The target is a RING-type domain-containing protein from Bacteroidota, or possibly one domain of it: MPKSVEILCPKCDWKPDGRAWWMCTCGHLWNTFETGGRCPACRKQWEETQCPNDGGGCGAISPHLDWYRGLDDWLIEELEQITILSPA

The starting binder is a 125-residue nanobody: QVQLQESGGGLVQAGGSLRLSCAASGRTSSIFNMGWFRKAPGKEREFVAAINWNDGSTYYADSVKGRFAFSRDNAKNTVYLQMNSLKPEDTAVYYCVAALLLYYGGREVLNSVYWGQGTQVTVSS

Computed backbone of the complex, before any changes:
């Protein structure tokens, strides 16, 4: 079974705590990791996410996908399963 | 950087009114939203009101709708929260918050919000 994907700041390992730390340009405040970076009010997809200083984070800006630790390994394992099953 | 300075808090009797102010300084040209949140003892911070910096649209929590009015001074980087018909459950530290639209590597950044220091509002019964 593939390893689980974990969500952490790529710079300081701060973990989202379930609280709403991020605000969209439309004014909606939410936990961006509940939606994979998509604002649930206006549907804008956010590609860069700041680690919150006030929550004990570092303030660094990182690509949203970089927060998902282990995602590349999980995808490689899934692609290897598909490749084995697909005839050349 | 943005610095936020709240003022206007205090002690008021139930049914009374207060006006909070929040002055923004620093790199204010990137502000796209400002708002007010509050923190009461034993509760999480809760949304109170917000204003879109460009078009002036306002948004309110249901608990304050019709009693609180959010406005902006067009000549200054200052927002106001007029609080009317105050209730003891409005007692909290009120925080001004600002969100900036920044670009990094040519992309918009989902910012965490910037917070002011807070101003105490106490509503006595």
């Amino acid at each position: 079974m593939p390893k689980s994907v974990e969500i952490l700041c790529p710079k300081c390992d701060w973990k989202p705590d379930g609280r709403a730390w991020w605000m969209c340009t439309c004014g909606h405040l939410w936990n961006t990791f509940e939606t994979g970076g998509r604002c649930p009010a206006c549907r804008k997809q956010w590609e860069e996410t700041q680690c919150p200083n006030d929550g004990g984070g570092c303030g660094a800006i990182s690509p949203h996908l970089d927060w998902y630790r282990g995602l590349d390994d999980w995808l490689i394992e899934e692609l290897e399963q598909i490749t084995i099953l697909s005839p050349a | 950087q943005v610095q936020l300075q709240e003022s206007g808090g205090g002690l008021v009797q139930a049914g009374g009114s207060l006006r909070l102010s929040c002055a923004a300084s620093g790199r204010t040209s990137s502000i796209f939203n400002m708002g007010w949140f509050r923190k009461a003892p034993g509760k999480e911070r809760e949304f109170v009101a917000a204003i879109n910096w460009n078009d002036g649209s306002t948004y309110y929590a249901d608990s304050v709708k019709g009693r609180f009015a959010f406005s902006r001074d067009n000549a200054k980087n200052t927002v106001y929260l007029q609080m009317n018909s105050l209730k003891p459950e409005d007692t909290a530290v009120y925080y001004c918050v600002a969100a900036l639209l920044l670009y990094y590597g040519g992309r918009e950044v989902l910012n965490s919000v910037y917070w002011g220091q807070g101003t105490q509002v106490t509503v006595s019964s």

The site is made of strands and loops, mainly from target Ala20 to Thr32 and Trp46 to Asp54, together with Ile61 and Pro63. Numbering runs sequentially along each chain and follows no antibody scheme. All structures and binding effects here are computed, not measured. Each mutant carries one substitution in the running best, which at first is the starting nanobody.

Tyr104Arg changes CDR3 of the starting nanobody, which cannot be placed reliably on the target, so the tyrosine's contacts are unknown. The predicted effect on binding is an improvement, and the mutant becomes the running best. Arg104 forms a salt bridge with target Glu48 and lies against Ile61. A long side chain with a positive tip plausibly suits this pairing of an acid and a hydrophobic neighbor, though removing the tyrosine may also help.

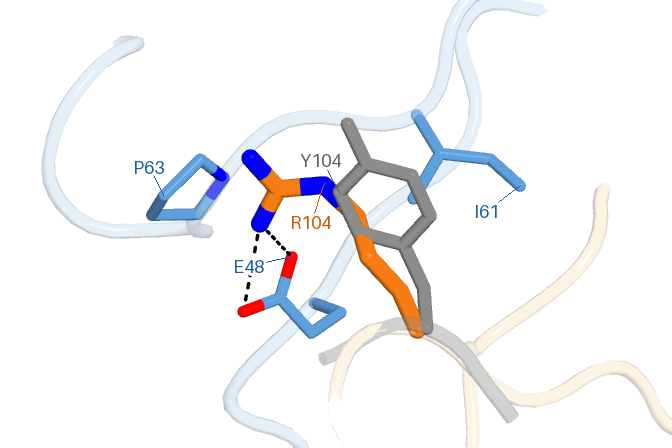
Tyr104Arg, with the old side chain in gray, the new one in orange, and target Glu48, Ile61 and Pro63 in blue. The close-ups each come from a single predicted structure, whose polar contacts are dashed; the description keeps to bonds found in a majority of the models.

Leu110Glu replaces a CDR3 leucine that nestles among target Trp22, Trp30, Thr32 and Trp46, its backbone hydrogen-bonded to those of Glu48 and Gln50. The glutamate form is predicted to perform far worse than the running best. It has no dependable bound structure, probably because burying a charge in this largely aromatic pocket is costly.

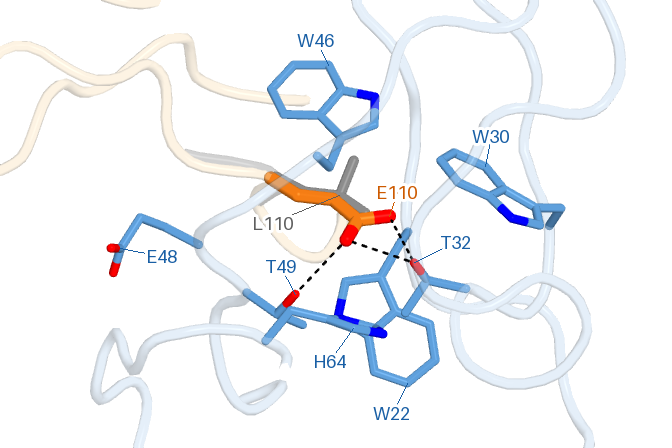
Leu110Glu among target Trp22, Trp30, Thr32 and Trp46.

Ser112Asn alters a CDR3 serine that hydrogen-bonds to target Gln50 through both backbone and side chain and rests against Pro52. The substitution is worth a look because it impairs predicted binding. The nanobody no longer settles into a clear position, which suggests that the larger amide cannot reproduce the serine's close fit.

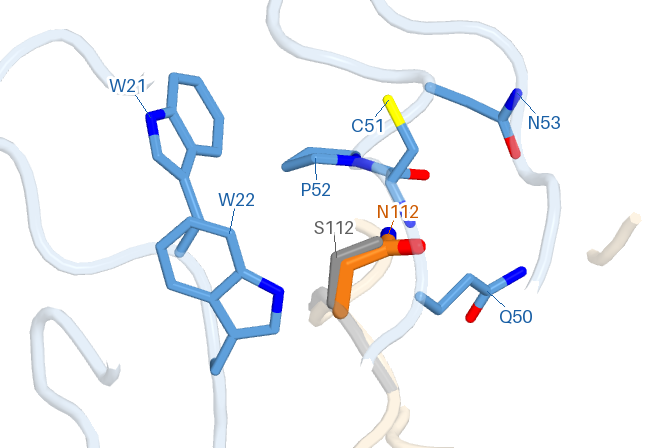
Ser112Asn with target Trp21, Gln50, Pro52 and Asn53.

Leu101Pro changes a CDR3 residue that leans on target Thr25. The modelled interaction suffers badly, and no reliable complex emerges. Proline restricts the backbone and lacks an amide hydrogen, so it may distort the loop.

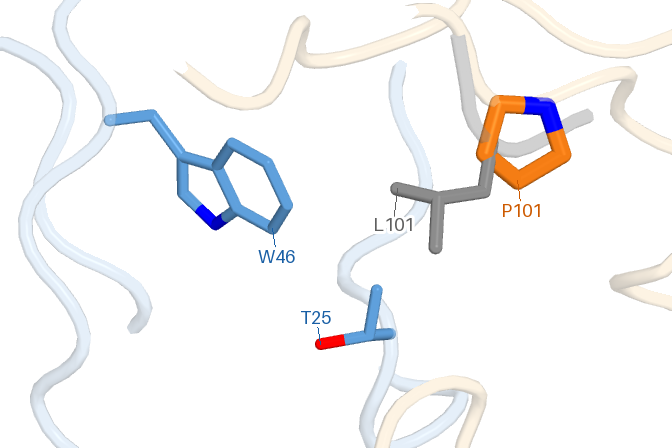
Leu101Pro with target Thr25 and Trp46.

Arg104Asp reverses the charge of the residue that pairs with target Glu48 and touches Ile61. Judged against the running best, the computed effect is a reduction in binding. The aspartate places a negative charge close to Glu48, so repulsion may contribute in this version of the binder.

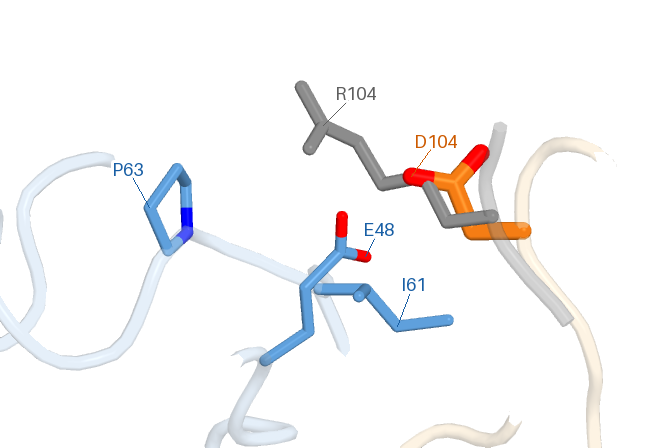
Arg104Asp with target Glu48, Ile61 and Pro63.

Ser112His puts a ring in place of the serine that bonds to target Gln50 and sits against Pro52. In the prediction, this form performs worse than the running best. Its position on the target is uncertain and, as with asparagine, lack of room is a plausible cause.

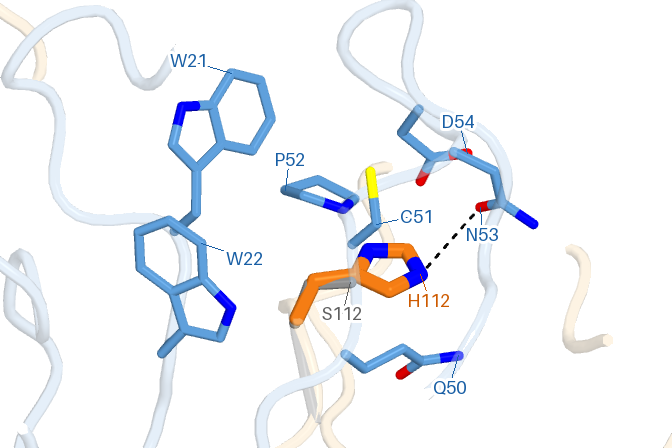
Ser112His with target Trp21, Trp22 and Gln50 through Asp54.

Asn111Thr replaces a CDR3 asparagine that hydrogen-bonds to target Gln50. It deserves attention because it improves predicted binding, and it joins Arg104 in the running best. Thr111 only grazes target Trp21, Trp22, Met23 and Gln50, and binder Val113 loses its packing against Trp21, so the contacts do not explain the gain. One possibility is that threonine, branched at its beta carbon, favors an extended backbone that fits beside the target's strands.

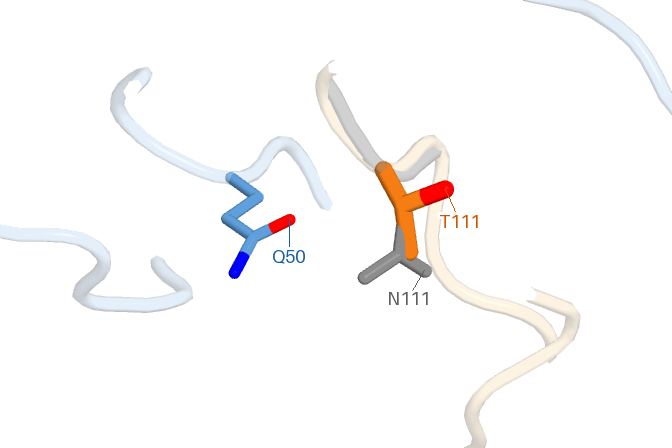
Asn111Thr beside target Gln50.

Ser112Asp acts on a serine that now meets target Gln50 through a backbone hydrogen bond and still touches Pro52. The predicted interaction suffers. Aspartate keeps these contacts and adds a hydrogen bond to the backbone of target Asn53. Elsewhere, binder Asn33 gains a bond to the backbone of target Cys24, while binder Trp115 loses its backbone bond to target Asp54. The larger residue may shift the loop, and new hydrogen bonds need not repay that cost.

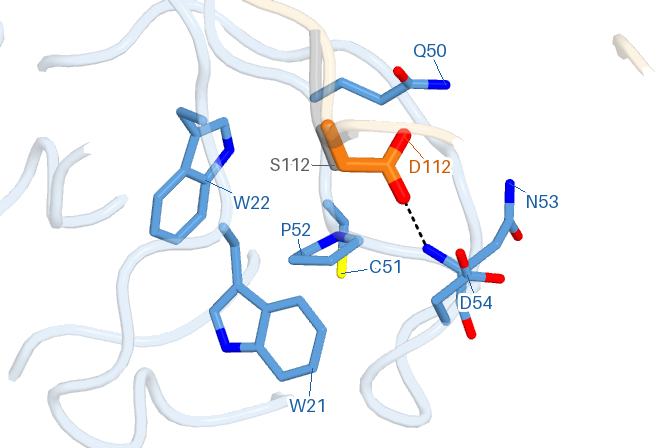
Ser112Asp with target Gln50, Pro52, Asn53 and Asp54.

Thr111Asp exchanges the threonine that brushes target Trp21, Trp22, Met23 and Gln50 for an acid. The effect on computed binding is a large reduction, leaving no trustworthy bound arrangement. A charge is probably hard to accommodate beside these mostly nonpolar residues, and aspartate also suits an extended strand less well.

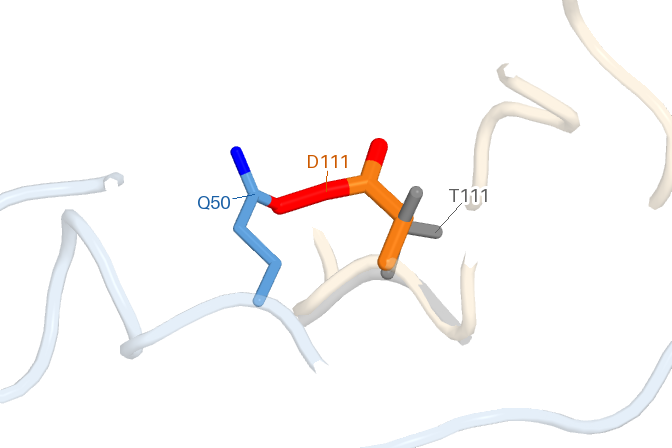
Thr111Asp beside target Gln50.

Arg104Leu replaces the arginine that bridges to target Glu48 and contacts Ile61. The leucine form is predicted to perform on a par with the running best, which keeps arginine. Leucine makes only glancing contact with either target residue, suggesting that the salt bridge is dispensable at this stage.

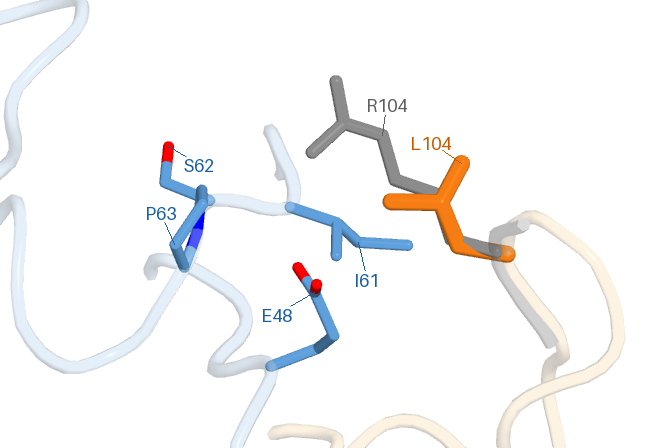
Arg104Leu with target Glu48, Ile61, Ser62 and Pro63.

Arg104Asp comes up again, now with Thr111 in the binder, and the arginine it replaces still engages target Glu48 and Ile61. The repeat is instructive because it hardly moves predicted binding, and Arg104 stays. Aspartate again sits near the like charge of Glu48, so the contacts do not account for the different outcome. The Thr111 loop may be seated well enough to tolerate it.

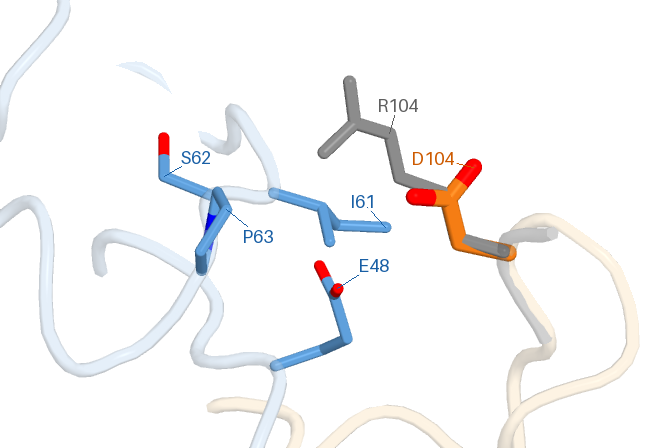
Arg104Asp with target Glu48, Ile61, Ser62 and Pro63.

Glu108Leu changes a CDR3 glutamate that forms a salt bridge with target Lys44 and lies against Trp46. The modelled interaction suffers heavily, and the mutant cannot be placed with confidence. Leucine might still offer a surface to the tryptophan, but its branched shape may fit poorly and it cannot pair with the lysine.

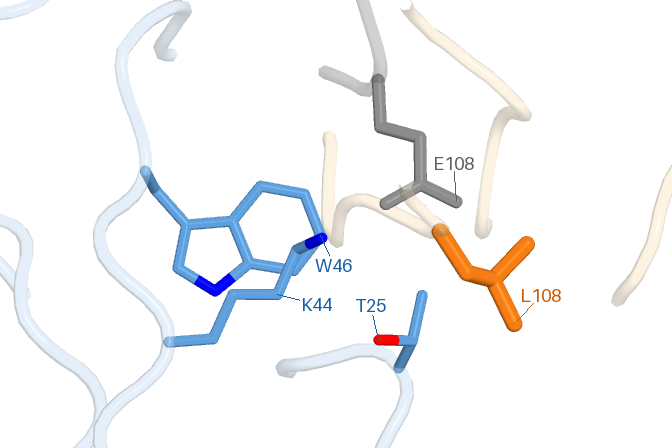
Glu108Leu laid onto the earlier design's pose, with target Thr25, Lys44 and Trp46.

Leu101Gln puts a polar side chain where leucine now only skims target Thr25. Its predicted effect on binding is neutral, and leucine is retained. Glutamine touches Thr25 just as lightly, supporting the idea that proline's penalty here comes from the backbone.

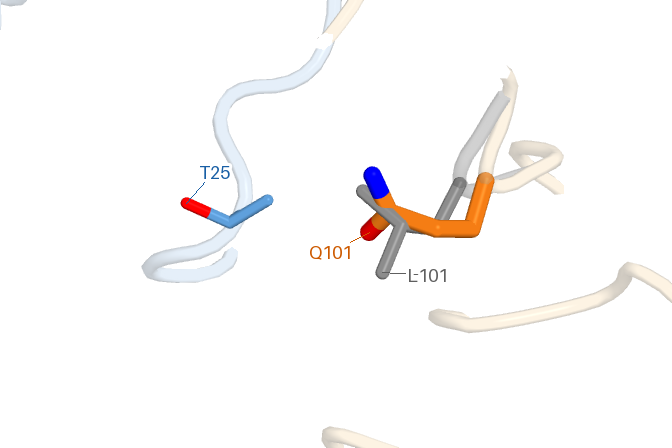
Leu101Gln beside target Thr25.

Phe32Arg changes CDR1, where the phenylalanine rests on target Met23, Cys24 and Thr25. The arginine form is predicted to perform better than the running best and takes its place. Arg32 keeps the Thr25 contact and hydrogen-bonds to the backbone of Met23 and Cys24, while binder Val113 regains its packing against target Trp21. This stretch appears to offer backbone carbonyls that arginine can satisfy and a phenyl ring cannot.

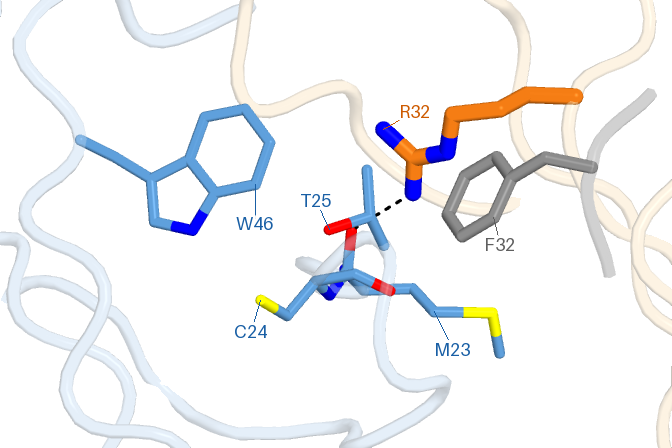
Phe32Arg with target Met23, Cys24, Thr25 and Trp46.

Tyr59Arg replaces a CDR2 tyrosine that has no lasting contact with the target. The substitution merits a look because it improves computed binding, and it is carried forward. Arg59 hydrogen-bonds to the backbone of target Cys26, probably because its long, flexible side chain reaches where tyrosine does not.

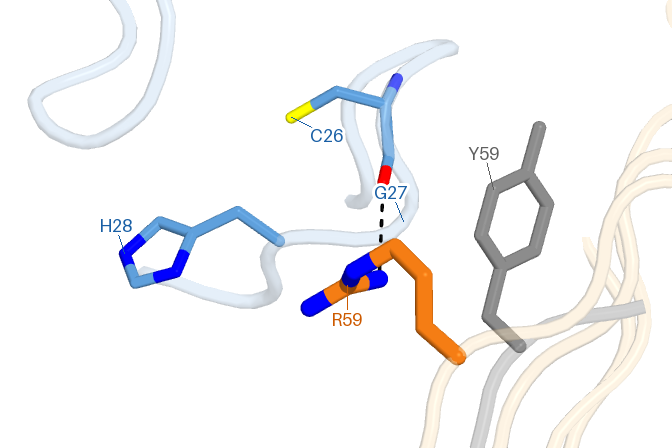
Tyr59Arg with target Cys26, Gly27 and His28.

Asn33Thr alters a CDR1 asparagine that touches target Met23 and hydrogen-bonds to the backbone of Thr25. The predicted interaction suffers severely, with no well-defined complex. Threonine can also donate a hydrogen bond, but it may be too short to make this one.

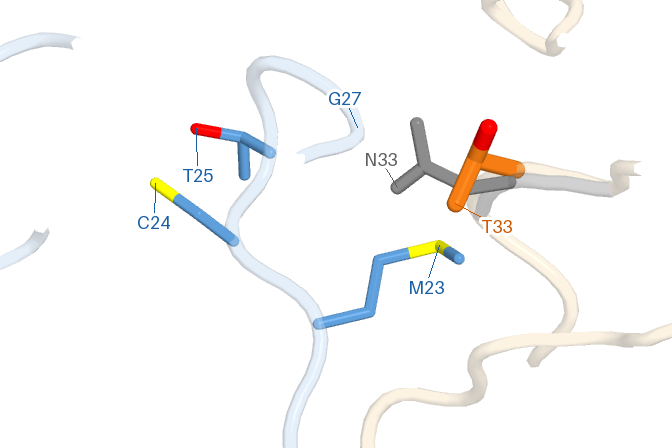
Asn33Thr laid onto the earlier design's pose, with target Met23, Cys24, Thr25 and Gly27.

Leu102Tyr enlarges a CDR3 residue that sits against target Ile61. Judged against the running best, the computed effect is neutral, and leucine stays. Tyrosine keeps the Ile61 contact, while binder Thr111 loses its packing against target Gln50. There seems to be room for a ring here, but little to gain from one.

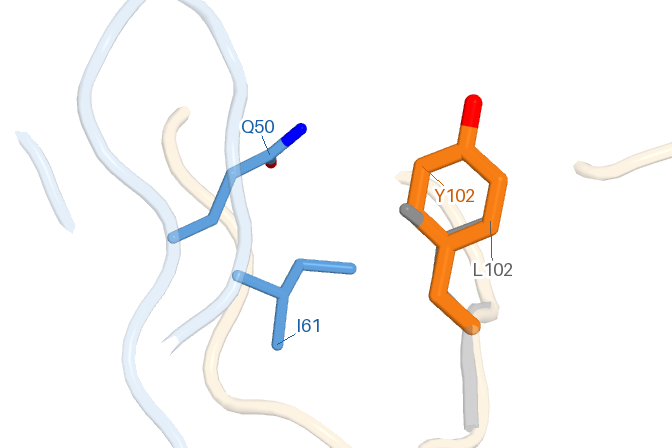
Leu102Tyr with target Gln50 and Ile61.

Val113Ile adds a carbon to a CDR3 valine that pairs backbone to backbone with target Trp21 and fits against Met23 and Leu29. This form is predicted to perform worse than the running best. Isoleucine preserves those contacts, and binder Arg107 picks up target Glu47, but packing is lost between binder Leu110 and target Met23 and between binder Thr111 and target Gln50. The extra bulk probably nudges the neighboring residues out of place.

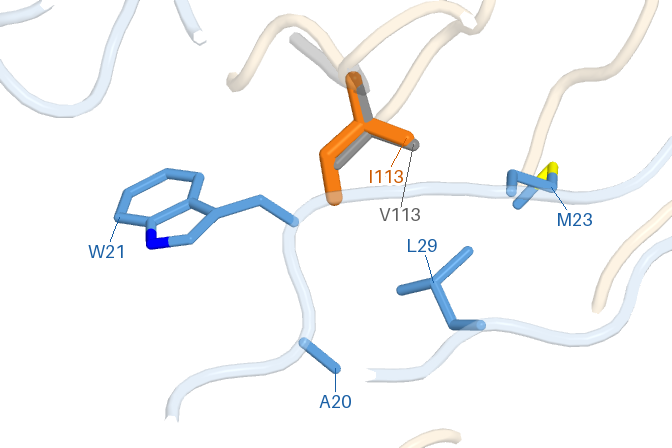
Val113Ile with target Ala20, Trp21, Met23 and Leu29.

Val113Phe puts an aromatic ring in place of the same valine beside target Trp21, Met23 and Leu29. The modelled interaction suffers greatly. Phenylalanine touches these residues and Trp22, but the backbone pairing with Trp21 is gone. Binder Phe47, Glu108 and Trp115 gain contacts with target Leu29, Lys44 and Asp54 respectively. Meanwhile, binder Asn33 and Arg59 lose their bonds to the target backbone, and binder Leu110 parts from target Met23. The ring seems to force a different seating, whose new contacts do not make up for those lost.

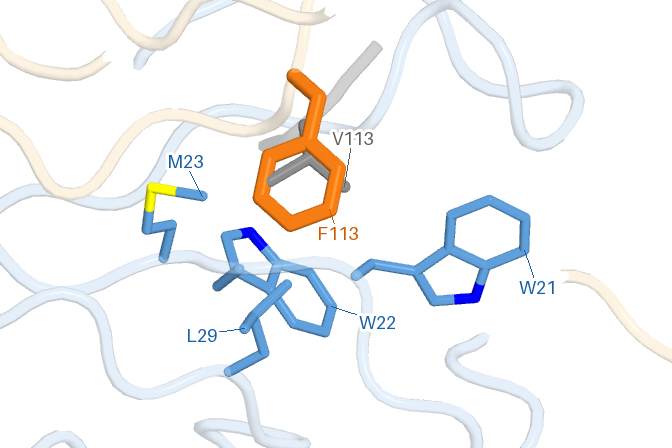
Val113Phe with target Trp21, Trp22, Met23 and Leu29.

The best design overall combines Phe32Arg, Tyr59Arg, Tyr104Arg and Asn111Thr. It has a confidently modelled interface and is predicted to bind far better than the starting nanobody.

Its sequence is: QVQLQESGGGLVQAGGSLRLSCAASGRTSSIRNMGWFRKAPGKEREFVAAINWNDGSTRYADSVKGRFAFSRDNAKNTVYLQMNSLKPEDTAVYYCVAALLLYRGGREVLTSVYWGQGTQVTVSS

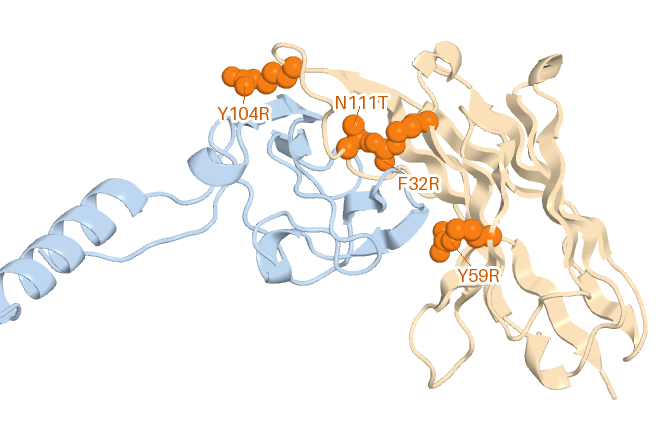
The whole final complex, with the target in pale blue, the binder in pale orange and the side chains that differ from the start as orange spheres.

Against this target, the predictions favor a binder whose residues 110 to 113 lie along the target's strands and hydrogen-bond to the backbone at Trp21, Met23, Glu48 and Gln50. They favor leucine at 110 for the tryptophan-lined pocket, an uncharged threonine at 111, a small serine at 112 and nothing bulkier than valine at 113. Target Met23 to Cys26 provides a second anchor, where the backbone suits hydrogen-bond donors with enough reach: binder Arg32, Asn33 and Arg59. Binder Glu108 is also best kept, although in the final model it contacts target Trp46 without the Lys44 salt bridge.

There is more freedom at binder position 101, which accepts glutamine, and at 102, which accepts tyrosine. Arginine is a reasonable choice at 104, opposite target Glu48, but its charge appears to matter little once Thr111 is present. The predictions argue against acids at 110 and 111, larger side chains at 112 and 113, proline at 101, leucine at 108 and threonine at 33.